Target, a STAS/SEC14 domain-containing protein from Hymenobacter: MLDNPALLILGSTPALSVYYDAENQWLYADWQGAYKAGTAHRSAQLLVQCLQSYPCQKLLNSTLQVTSSWNGKEKWAGETLFPLLASFGIRYIACVYSKQWPARHSLDVAMEYTTQPFIVSFDDLATAYSWLQQTG

Starting antibody Fv: VH: EVQLVESGGGLVQPGGSLRLSCAASGFTFSNNAIHWVRQAPGKGLEWVAKIYPGVGTAYYADSVKGRFTISADTSKNTAYLQMNSLRAEDTAVYYCSRSDLLLVDLGMDYWGQGTLVTVSS VL: DIQMTQSPSSLSASVGDRVTITCRASQDDDILVAWYQQKPGKAPKLLIYSDDTLASGVPSRFSGSRSGTDFTLTISSLQPEDFATYYCQQSWDSPPRTFGQGTKVEIK

Here is the predicted structure of the unmutated complex.
């Protein structure tokens, strides 16, 4: 993804960088790397803190740079993370698949556990971005 | 001050129904998960269900799935547990509790005093 | 689903003793555990969350720790008000939020 001067970095964990997109008024979550134990809680905490500071209804959620399966956290994502984000106002998520097959499969599995918010998955960031602009 | 007050417990026959209420005050209801936890006489704690009140997403223990429904009314700051097809093993004190979603649902820091449900012929 | 196996089921101790209670999760790490105290006829009280963080107003004689899937509650110097039943709970990962079966701490 090219640098966008309207993006404000809000914080990071080893697995996640979170930005506010001031032009579109949404959060951008950029996940990266192989799954590491202990990062799920820290990353969820960061996202909740960002939503408290920058309330919004839309999340651009990229796993494009994720290099491994989620090592069993697919159910947690669908049943805990996504409903948590919805509780703080997120209504729409555009998810971007990783190019790595294990991580791609993990997103598909997580979607099977997810009832809220409304989530659509895309193969590339630009398509996800355009869809998220037009939604809502 | 944070308060949770359960009501609706009582005596019911097997196969019957009850609706429990959990009236909450002193905190922002939609920023908290609400749980039901039960304790049979002389036994340990058993988690029953939780709800994210703002969005209505709910989860259940296998022992009650299909028979119990948790719901919330954010305009009344009240959660409910609808219990159908009650069985003797559902006899317990039912507690409601909250967990602060700003602490990312890590623990149940406030509990009500419980309401007794007795399922007996 | 993650099962929490708590040991011992009961113990007897004297005021001033160091007391240790262990809870084992049936699955992988990257869960978080909470500990509760319950006295007869009362609702449970949160002592520790996130494995080792003291809840507000909890005395510093209580502490929590983990090693892999083993989680430990320690009371460094038991006081008369600490005679109660203690429960661990898996409090982070996917539902259900499973409790251990409890440990009763009795006066010797």
């Amino acid at each position: 993804m090219l640098d966008n001067p309207a993006l404000l970095i809000l914080g990071s964990t080893p697995a996640l960088s979170v930005y506010y997109d001031a032009e579109n008024q949404w959060l951008y979550a950029d996940w990266q790397g192989a799954y590491k134990a202990g990062t799920a809680h820290r990353s969820a905490q960061l996202l909740v803190q960002c939503l408290q500071s920058y309330p919004c209804q839309k999340l651009l959620n990229s796993t494009l740079q994720v290099t491994s399966s989620w090592n069993g956290k697919e159910k947690w994502a669908g049943e805990t993370l996504f409903p948590l984000l919805a509780s703080f106002g997120i209504r729409y998520i555009a998810c971007v698949y990783s190019k790595q097959w294990p991580a791609r499969h993990s997103l598909d599995v997580a979607m099977e556990y997810t009832t809220q918010p409304f989530i659509v998955s895309f193969d590339d960031l630009a398509t996800a971005y355009s869809w998220l602009q037009q939604t809502g | 001050e944070v308060q949770l007050v359960e009501s609706g417990g009582g005596l019911v026959q097997p196969g019957g129904s009850l609706r429990l209420s959990c009236a909450a005050s002193g905190f922002t209801f939609s920023n908290n998960a609400i749980h039901w936890v039960r304790q049979a006489p002389g036994k340990g704690l058993e988690w029953v269900a939780k709800i994210y009140p703002g969005v209505g997403t709910a989860y259940y223990a296998d022992s009650v799935k299909g028979r119990f429904t948790i719901s919330a009314d954010t305009s009344k700051n009240t959660a409910y547990l609808q219990m159908n097809s009650l069985r003797a093993e559902d006899t317990a004190v039912y507690y409601c509790s909250r967990s602060d979603l700003l602490l990312v649902d890590l623990g149940m820091d406030y509990w009500g005093q419980g309401t007794l449900v007795t399922v007996s012929s | 689903d993650i099962q929490m196996t708590q040991s011992p089921s009961s113990l007897s101790a004297s005021v001033g003793d160091r007391v240790t209670i262990t809870c084992r999760a049936s699955q992988d790490d990257d869960i978080l555990v909470a500990w509760y105290q319950q006295k007869p006829g009362k609702a449970p009280k949160l002592l520790i969350y996130s494995d080792d963080t003291l809840a507000s107003g909890v005395p510093s004689r209580f502490s929590g720790s983990r090693s892999g899937t083993d989680f430990t509650l320690t009371i460094s110097s038991l006081q008369p008000e600490d005679f109660a039943t203690y429960y661990c709970q898996q409090s982070w990962d996917s539902p259900p939020r499973t409790f251990g079966q409890g440990t009763k701490v009795e006066i010797k």

The site is mostly helical. The heavy chain meets a largely nonpolar patch around P83, L84 and F88, while the light chain reaches Y35, H41, K73 and W76. Antibody residues carry H: or L:, target residues have no prefix, and numbering is sequential along each chain. All structures and binding effects here come from computation, not experiment.

Problem: What does H:N31V + L:R97Y do to the starting design?

Solution: It is predicted to be strongly deleterious. H:N31 in CDR-H1 only grazes F88, and L:R97 in CDR-L3 grazes T80. The variant cannot be placed reliably, and such faint contacts do not explain why.

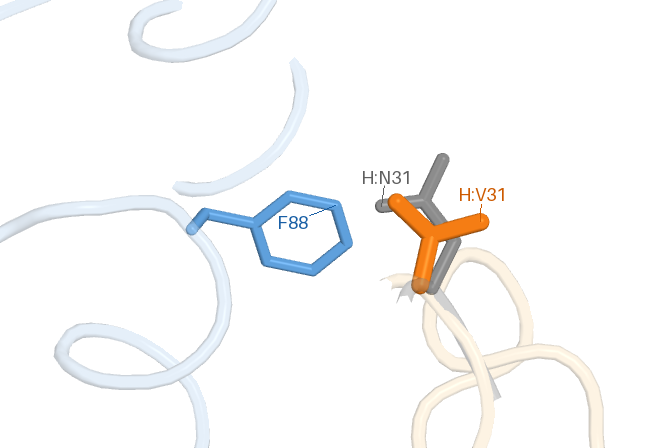
H:N31V near F88, overlaid on the earlier pose, with the old side chain gray, the new one orange and the target blue. Only one of the repeated predictions is pictured each time, with dashes for its possible hydrogen bonds; the text counts only contacts that most of the models share.

Problem: How does H:Y52L + H:L101W + L:D93W compare with the start?

Solution: Predicted affinity is much lower. In CDR-H2, leucine loses the packing of H:Y52 on P83. In CDR-H3, the bulkier H:W101 keeps F88 but leaves L84 for V48, Q49 and Q52. L:W93 replaces a salt bridge to K73 with packing on K73 and W76. The pose shifts, suggesting that the new rings fit only at the expense of other contacts.

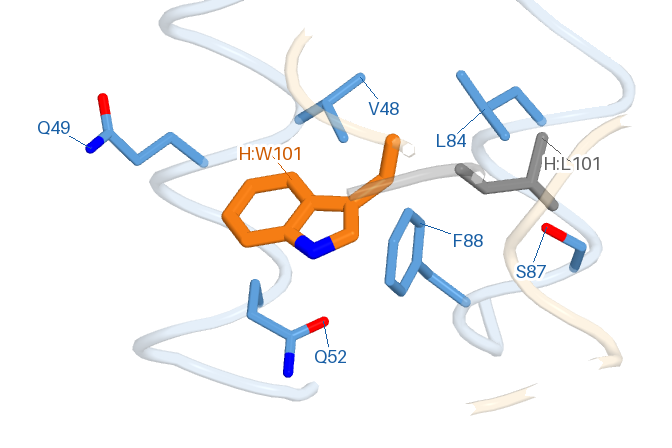
H:L101W with V48, Q52, L84 and F88.

Problem: What follows from H:L106T + L:W92Y?

Solution: Predicted affinity falls sharply, and no dependable pose emerges. Originally H:L106 in CDR-H3 rests on H41, and L:W92 in CDR-L3 covers A40, H41 and W76. Both replacements are smaller and more polar, which may weaken the packing around H41.

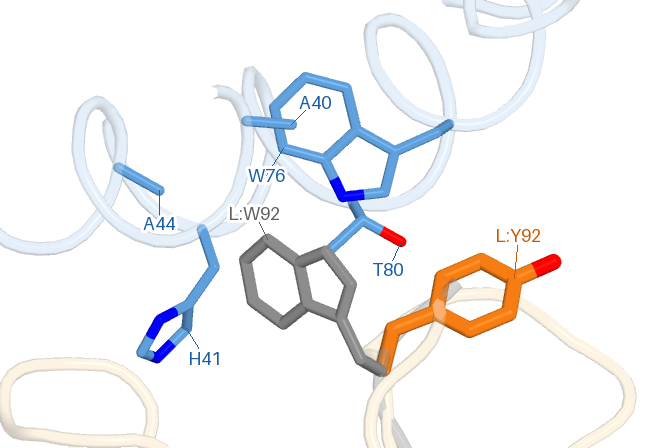
L:W92Y with A40, H41 and W76, overlaid on the earlier pose.

Problem: And H:L101V + L:D29Q + L:S94Y?

Solution: This variant is predicted to be highly deleterious. The shorter H:V101 loses L84 and F88, and position L:29 in CDR-L1 loses its faint touch on K73. L:Y94 trades a hydrogen bond to the W76 backbone for one to E79 and packs on K75 and W76. The pose moves, and these gains apparently cannot offset the losses.

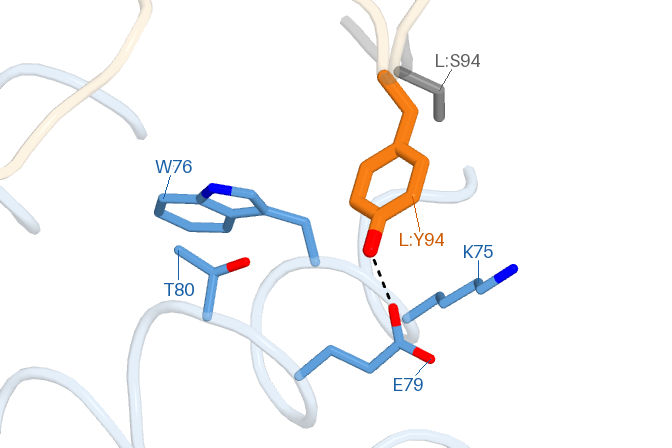
L:S94Y with K75, W76 and E79, the old binder overlaid on the new pose.

Problem: What is the effect of H:Y52L + H:Y59K + H:L101G?

Solution: Predicted affinity is far lower, with the placement uncertain. H:Y59 in CDR-H2 had packed on E79 and hydrogen-bonded to its backbone. Lysine offers a complementary charge but no ring, and the other mutations strip away surface that covered P83, L84 and F88.

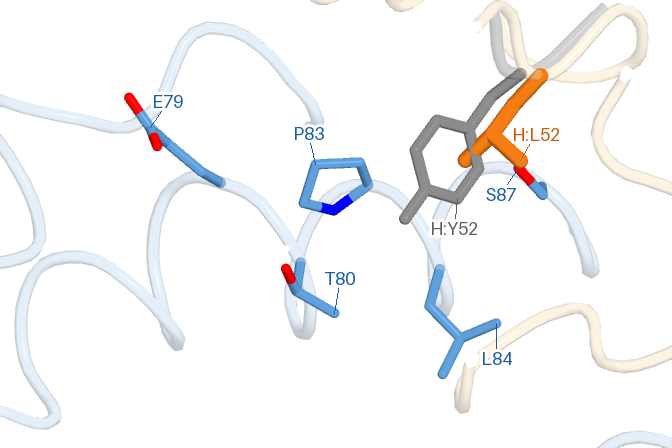
H:Y52L with T80, P83 and L84, overlaid on the earlier pose.

Problem: How does H:S30L + H:L101Y fare?

Solution: The pair is predicted to be very deleterious, and its pose is unresolved. H:S30 in CDR-H1 merely brushes S87. Tyrosine at H:101 may suit L84 and F88 less well than leucine, though either mutation could be responsible.

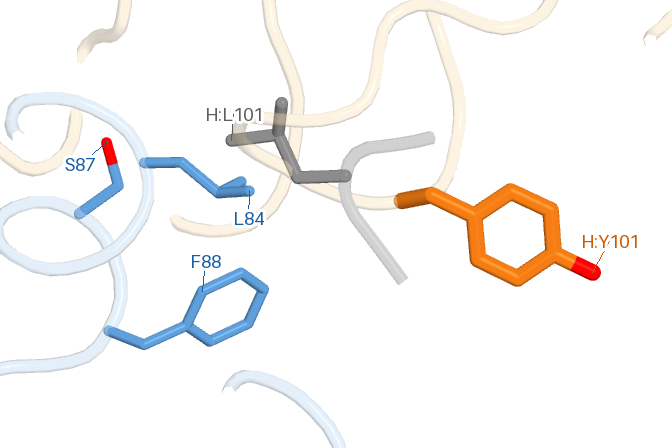
H:L101Y with L84 and F88, overlaid on the earlier pose.

Problem: What does H:Y52F + H:D105E + L:D93G do?

Solution: It is predicted to be beneficial and becomes the best design so far. Without the hydroxyl, H:F52 packs on L84 as well as P83, plausibly a better match for this nonpolar surface. In CDR-H3, H:E105 brushes T80 where aspartate had no lasting contact, and the H:L103 backbone gains a hydrogen bond to Q45. L:G93 gives up the K73 salt bridge, which appears dispensable here. No single mutation can take the credit.

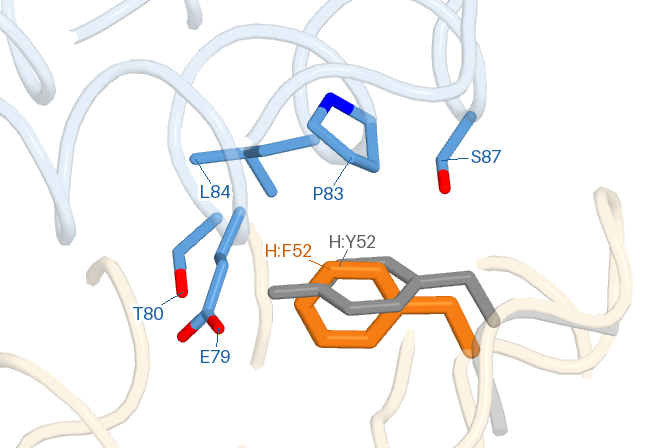
H:Y52F with T80, P83 and L84.

Problem: Building on that design, what does H:F52L + L:D30Y + L:W92E do?

Solution: Predicted affinity drops steeply, leaving no trustworthy pose. L:D30 in CDR-L1 had hydrogen-bonded to Y35 and the G38 backbone, an arrangement that a bulky tyrosine probably cannot reproduce. The other mutations remove the rings lying on P83 and L84 and on A40, H41 and W76.

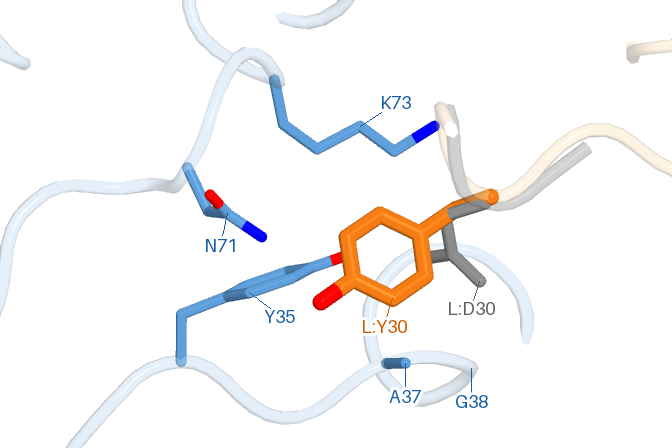
L:D30Y with Y35, G38 and K73, overlaid on the earlier pose.

Problem: What about H:Y59K + L:G93F + L:S94E?

Solution: A large loss of affinity is predicted, and the complex is poorly defined. The ring against E79 is gone, and a large side chain replaces the glycine beside W76. Glutamate, replacing the serine bonded to the W76 backbone, might also be repelled by E79.

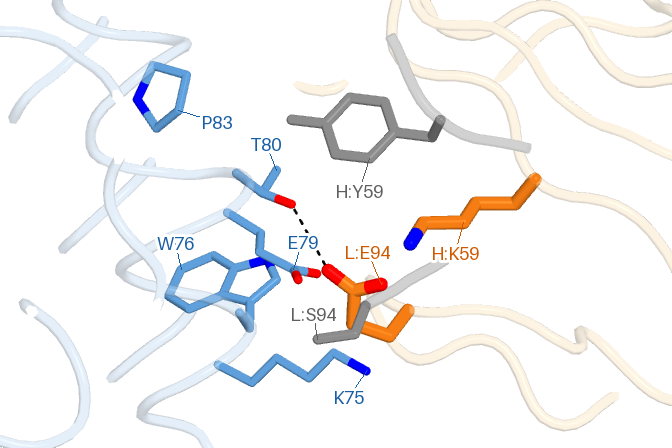
L:S94E and H:Y59K with K75, W76 and E79.

Problem: How does H:L101F + L:D30S + L:G93P compare with the best design so far?

Solution: Its predicted affinity is much lower, and its position is unclear. Phenylalanine changes the shape facing L84 and F88, serine may fall short of the hydrogen bonds made by L:D30, and proline could constrain CDR-L3 beside W76.

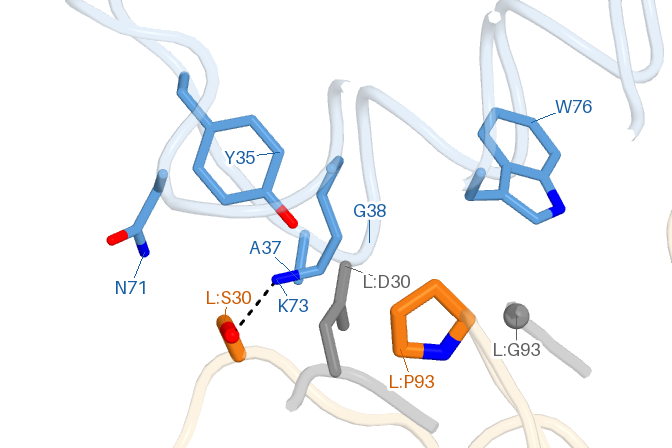
L:D30S and L:G93P with Y35, G38, K73 and W76.

Problem: What happens with H:L101I + L:S94P?

Solution: The combination is predicted to be strongly deleterious, with no reliable pose. Isoleucine branches closer to the backbone than leucine and may fit L84 and F88 differently. Proline has neither a hydroxyl nor a backbone NH to donate a hydrogen bond to W76.

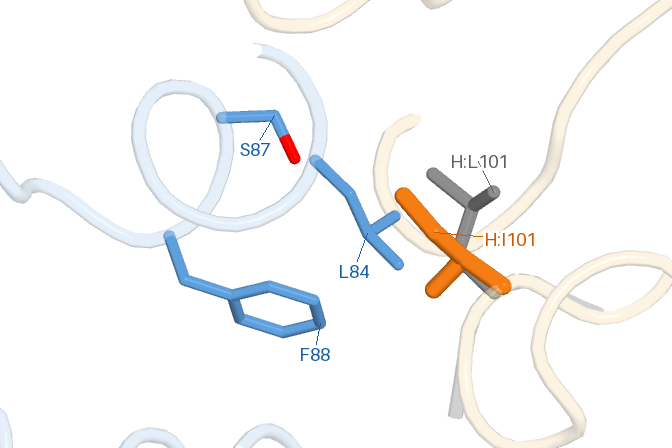
H:L101I with L84 and F88.

Problem: What does H:F52L + L:G93R change?

Solution: Predicted affinity is far lower. H:L52 keeps P83 but loses L84, while L:R93 only skims K73 and W76, bringing positive charge near a lysine. H:Y59 also stops packing on E79, and L:S94 loses its hydrogen bond to W76. Every variant with leucine at H:52 fares badly, hinting that a ring is preferred, though other mutations always accompany it.

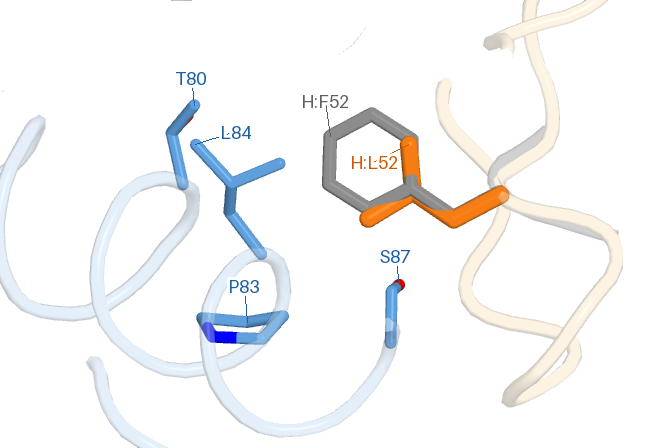
H:F52L with P83 and L84.

Problem: What comes of H:Y59D + H:L101M?

Solution: The variant is predicted to be severely deleterious. H:D59 loses contact with E79, perhaps because it is short and shares its charge. H:M101 retains L84 but not F88. The pose shifts, and H:F52 comes off P83.

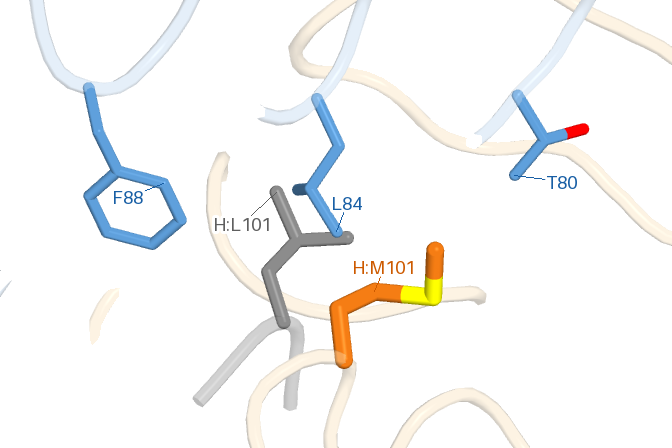
H:L101M with L84 and F88.

Problem: How does H:T57I + H:L102R fare?

Solution: Predicted affinity is higher, so both mutations are carried forward. In CDR-H2, H:I57 keeps P83 and replaces threonine's hydrogen bond to Q116 with packing. In CDR-H3, H:R102 rests on Q52 and F88 as leucine did, presumably using its long aliphatic stem. H:F52 also gains T80. The contacts do not reveal which mutation matters more.

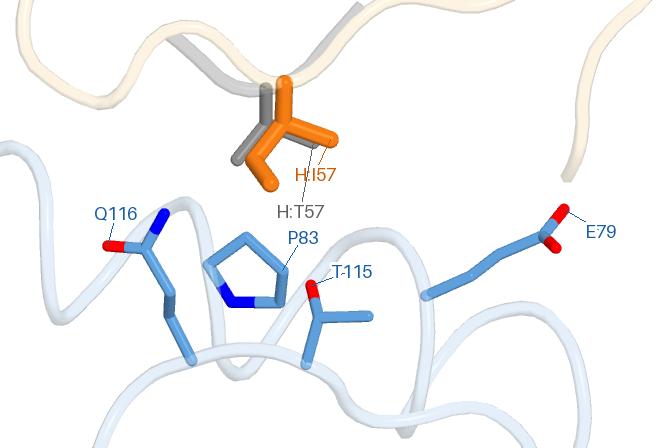
H:T57I with P83 and Q116.

Problem: Starting from there, what does H:G54S + H:I57R do?

Solution: The pair is predicted to be beneficial and is kept. In CDR-H2, H:S54 hydrogen-bonds to the S87 backbone, where glycine had no stable contact. H:R57 gives up packing on Q116 but keeps P83, packs on E79 and hydrogen-bonds to the E79 backbone and to T115. Both add hydrogen-bond donors beside the nonpolar patch, a likely source of their joint gain.

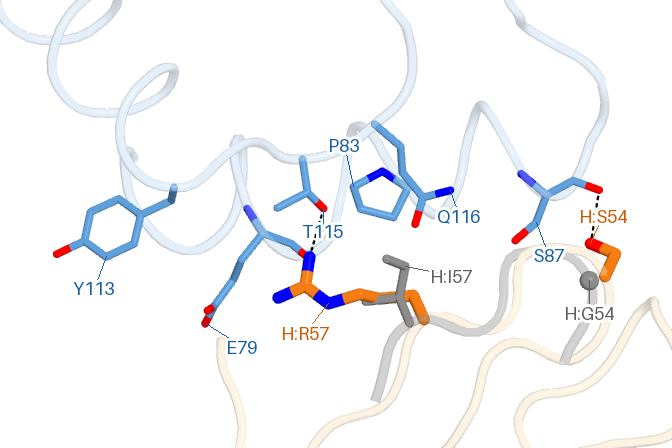
H:I57R and H:G54S with E79, P83, S87 and T115.

That variant is the best overall, with a confidently modelled interface and much higher predicted affinity than the start. It carries H:Y52F + H:G54S + H:T57R + H:L102R + H:D105E + L:D93G.

Final design: VH: EVQLVESGGGLVQPGGSLRLSCAASGFTFSNNAIHWVRQAPGKGLEWVAKIFPSVGRAYYADSVKGRFTISADTSKNTAYLQMNSLRAEDTAVYYCSRSDLRLVELGMDYWGQGTLVTVSS VL: DIQMTQSPSSLSASVGDRVTITCRASQDDDILVAWYQQKPGKAPKLLIYSDDTLASGVPSRFSGSRSGTDFTLTISSLQPEDFATYYCQQSWGSPPRTFGQGTKVEIK

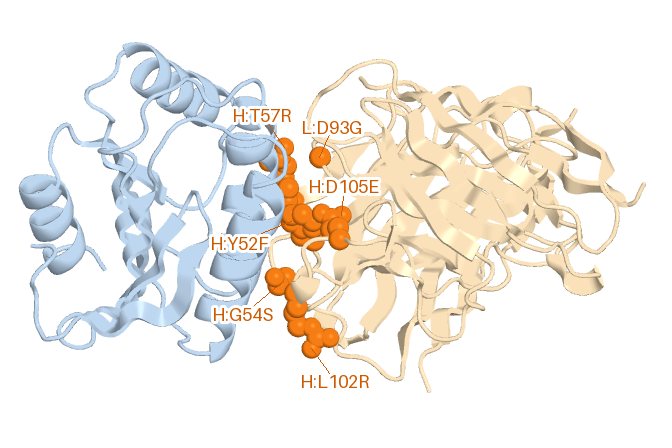
The final complex, target pale blue and binder pale orange, with side chains that differ from the start as orange spheres.

For this target, the predictions favor close nonpolar packing on P83, L84 and F88, supplied by phenylalanine at H:52 and leucine at H:101. Around that patch they favor hydrogen-bond donors: serine at H:54 for S87, arginine at H:57 for E79 and T115, and tyrosine at H:59 for E79. Arginine at H:102 can cover Q52 and F88. On the light chain, they favor aspartate at L:30 for Y35 and G38, tryptophan at L:92 against H41 and W76, glycine at L:93 and serine at L:94.

The predictions argue against replacing H:L101, putting leucine at H:52 or a charge at H:59, and placing bulky residues or proline at L:93 and L:94. Since every variant combines mutations, these preferences for single positions remain inferences.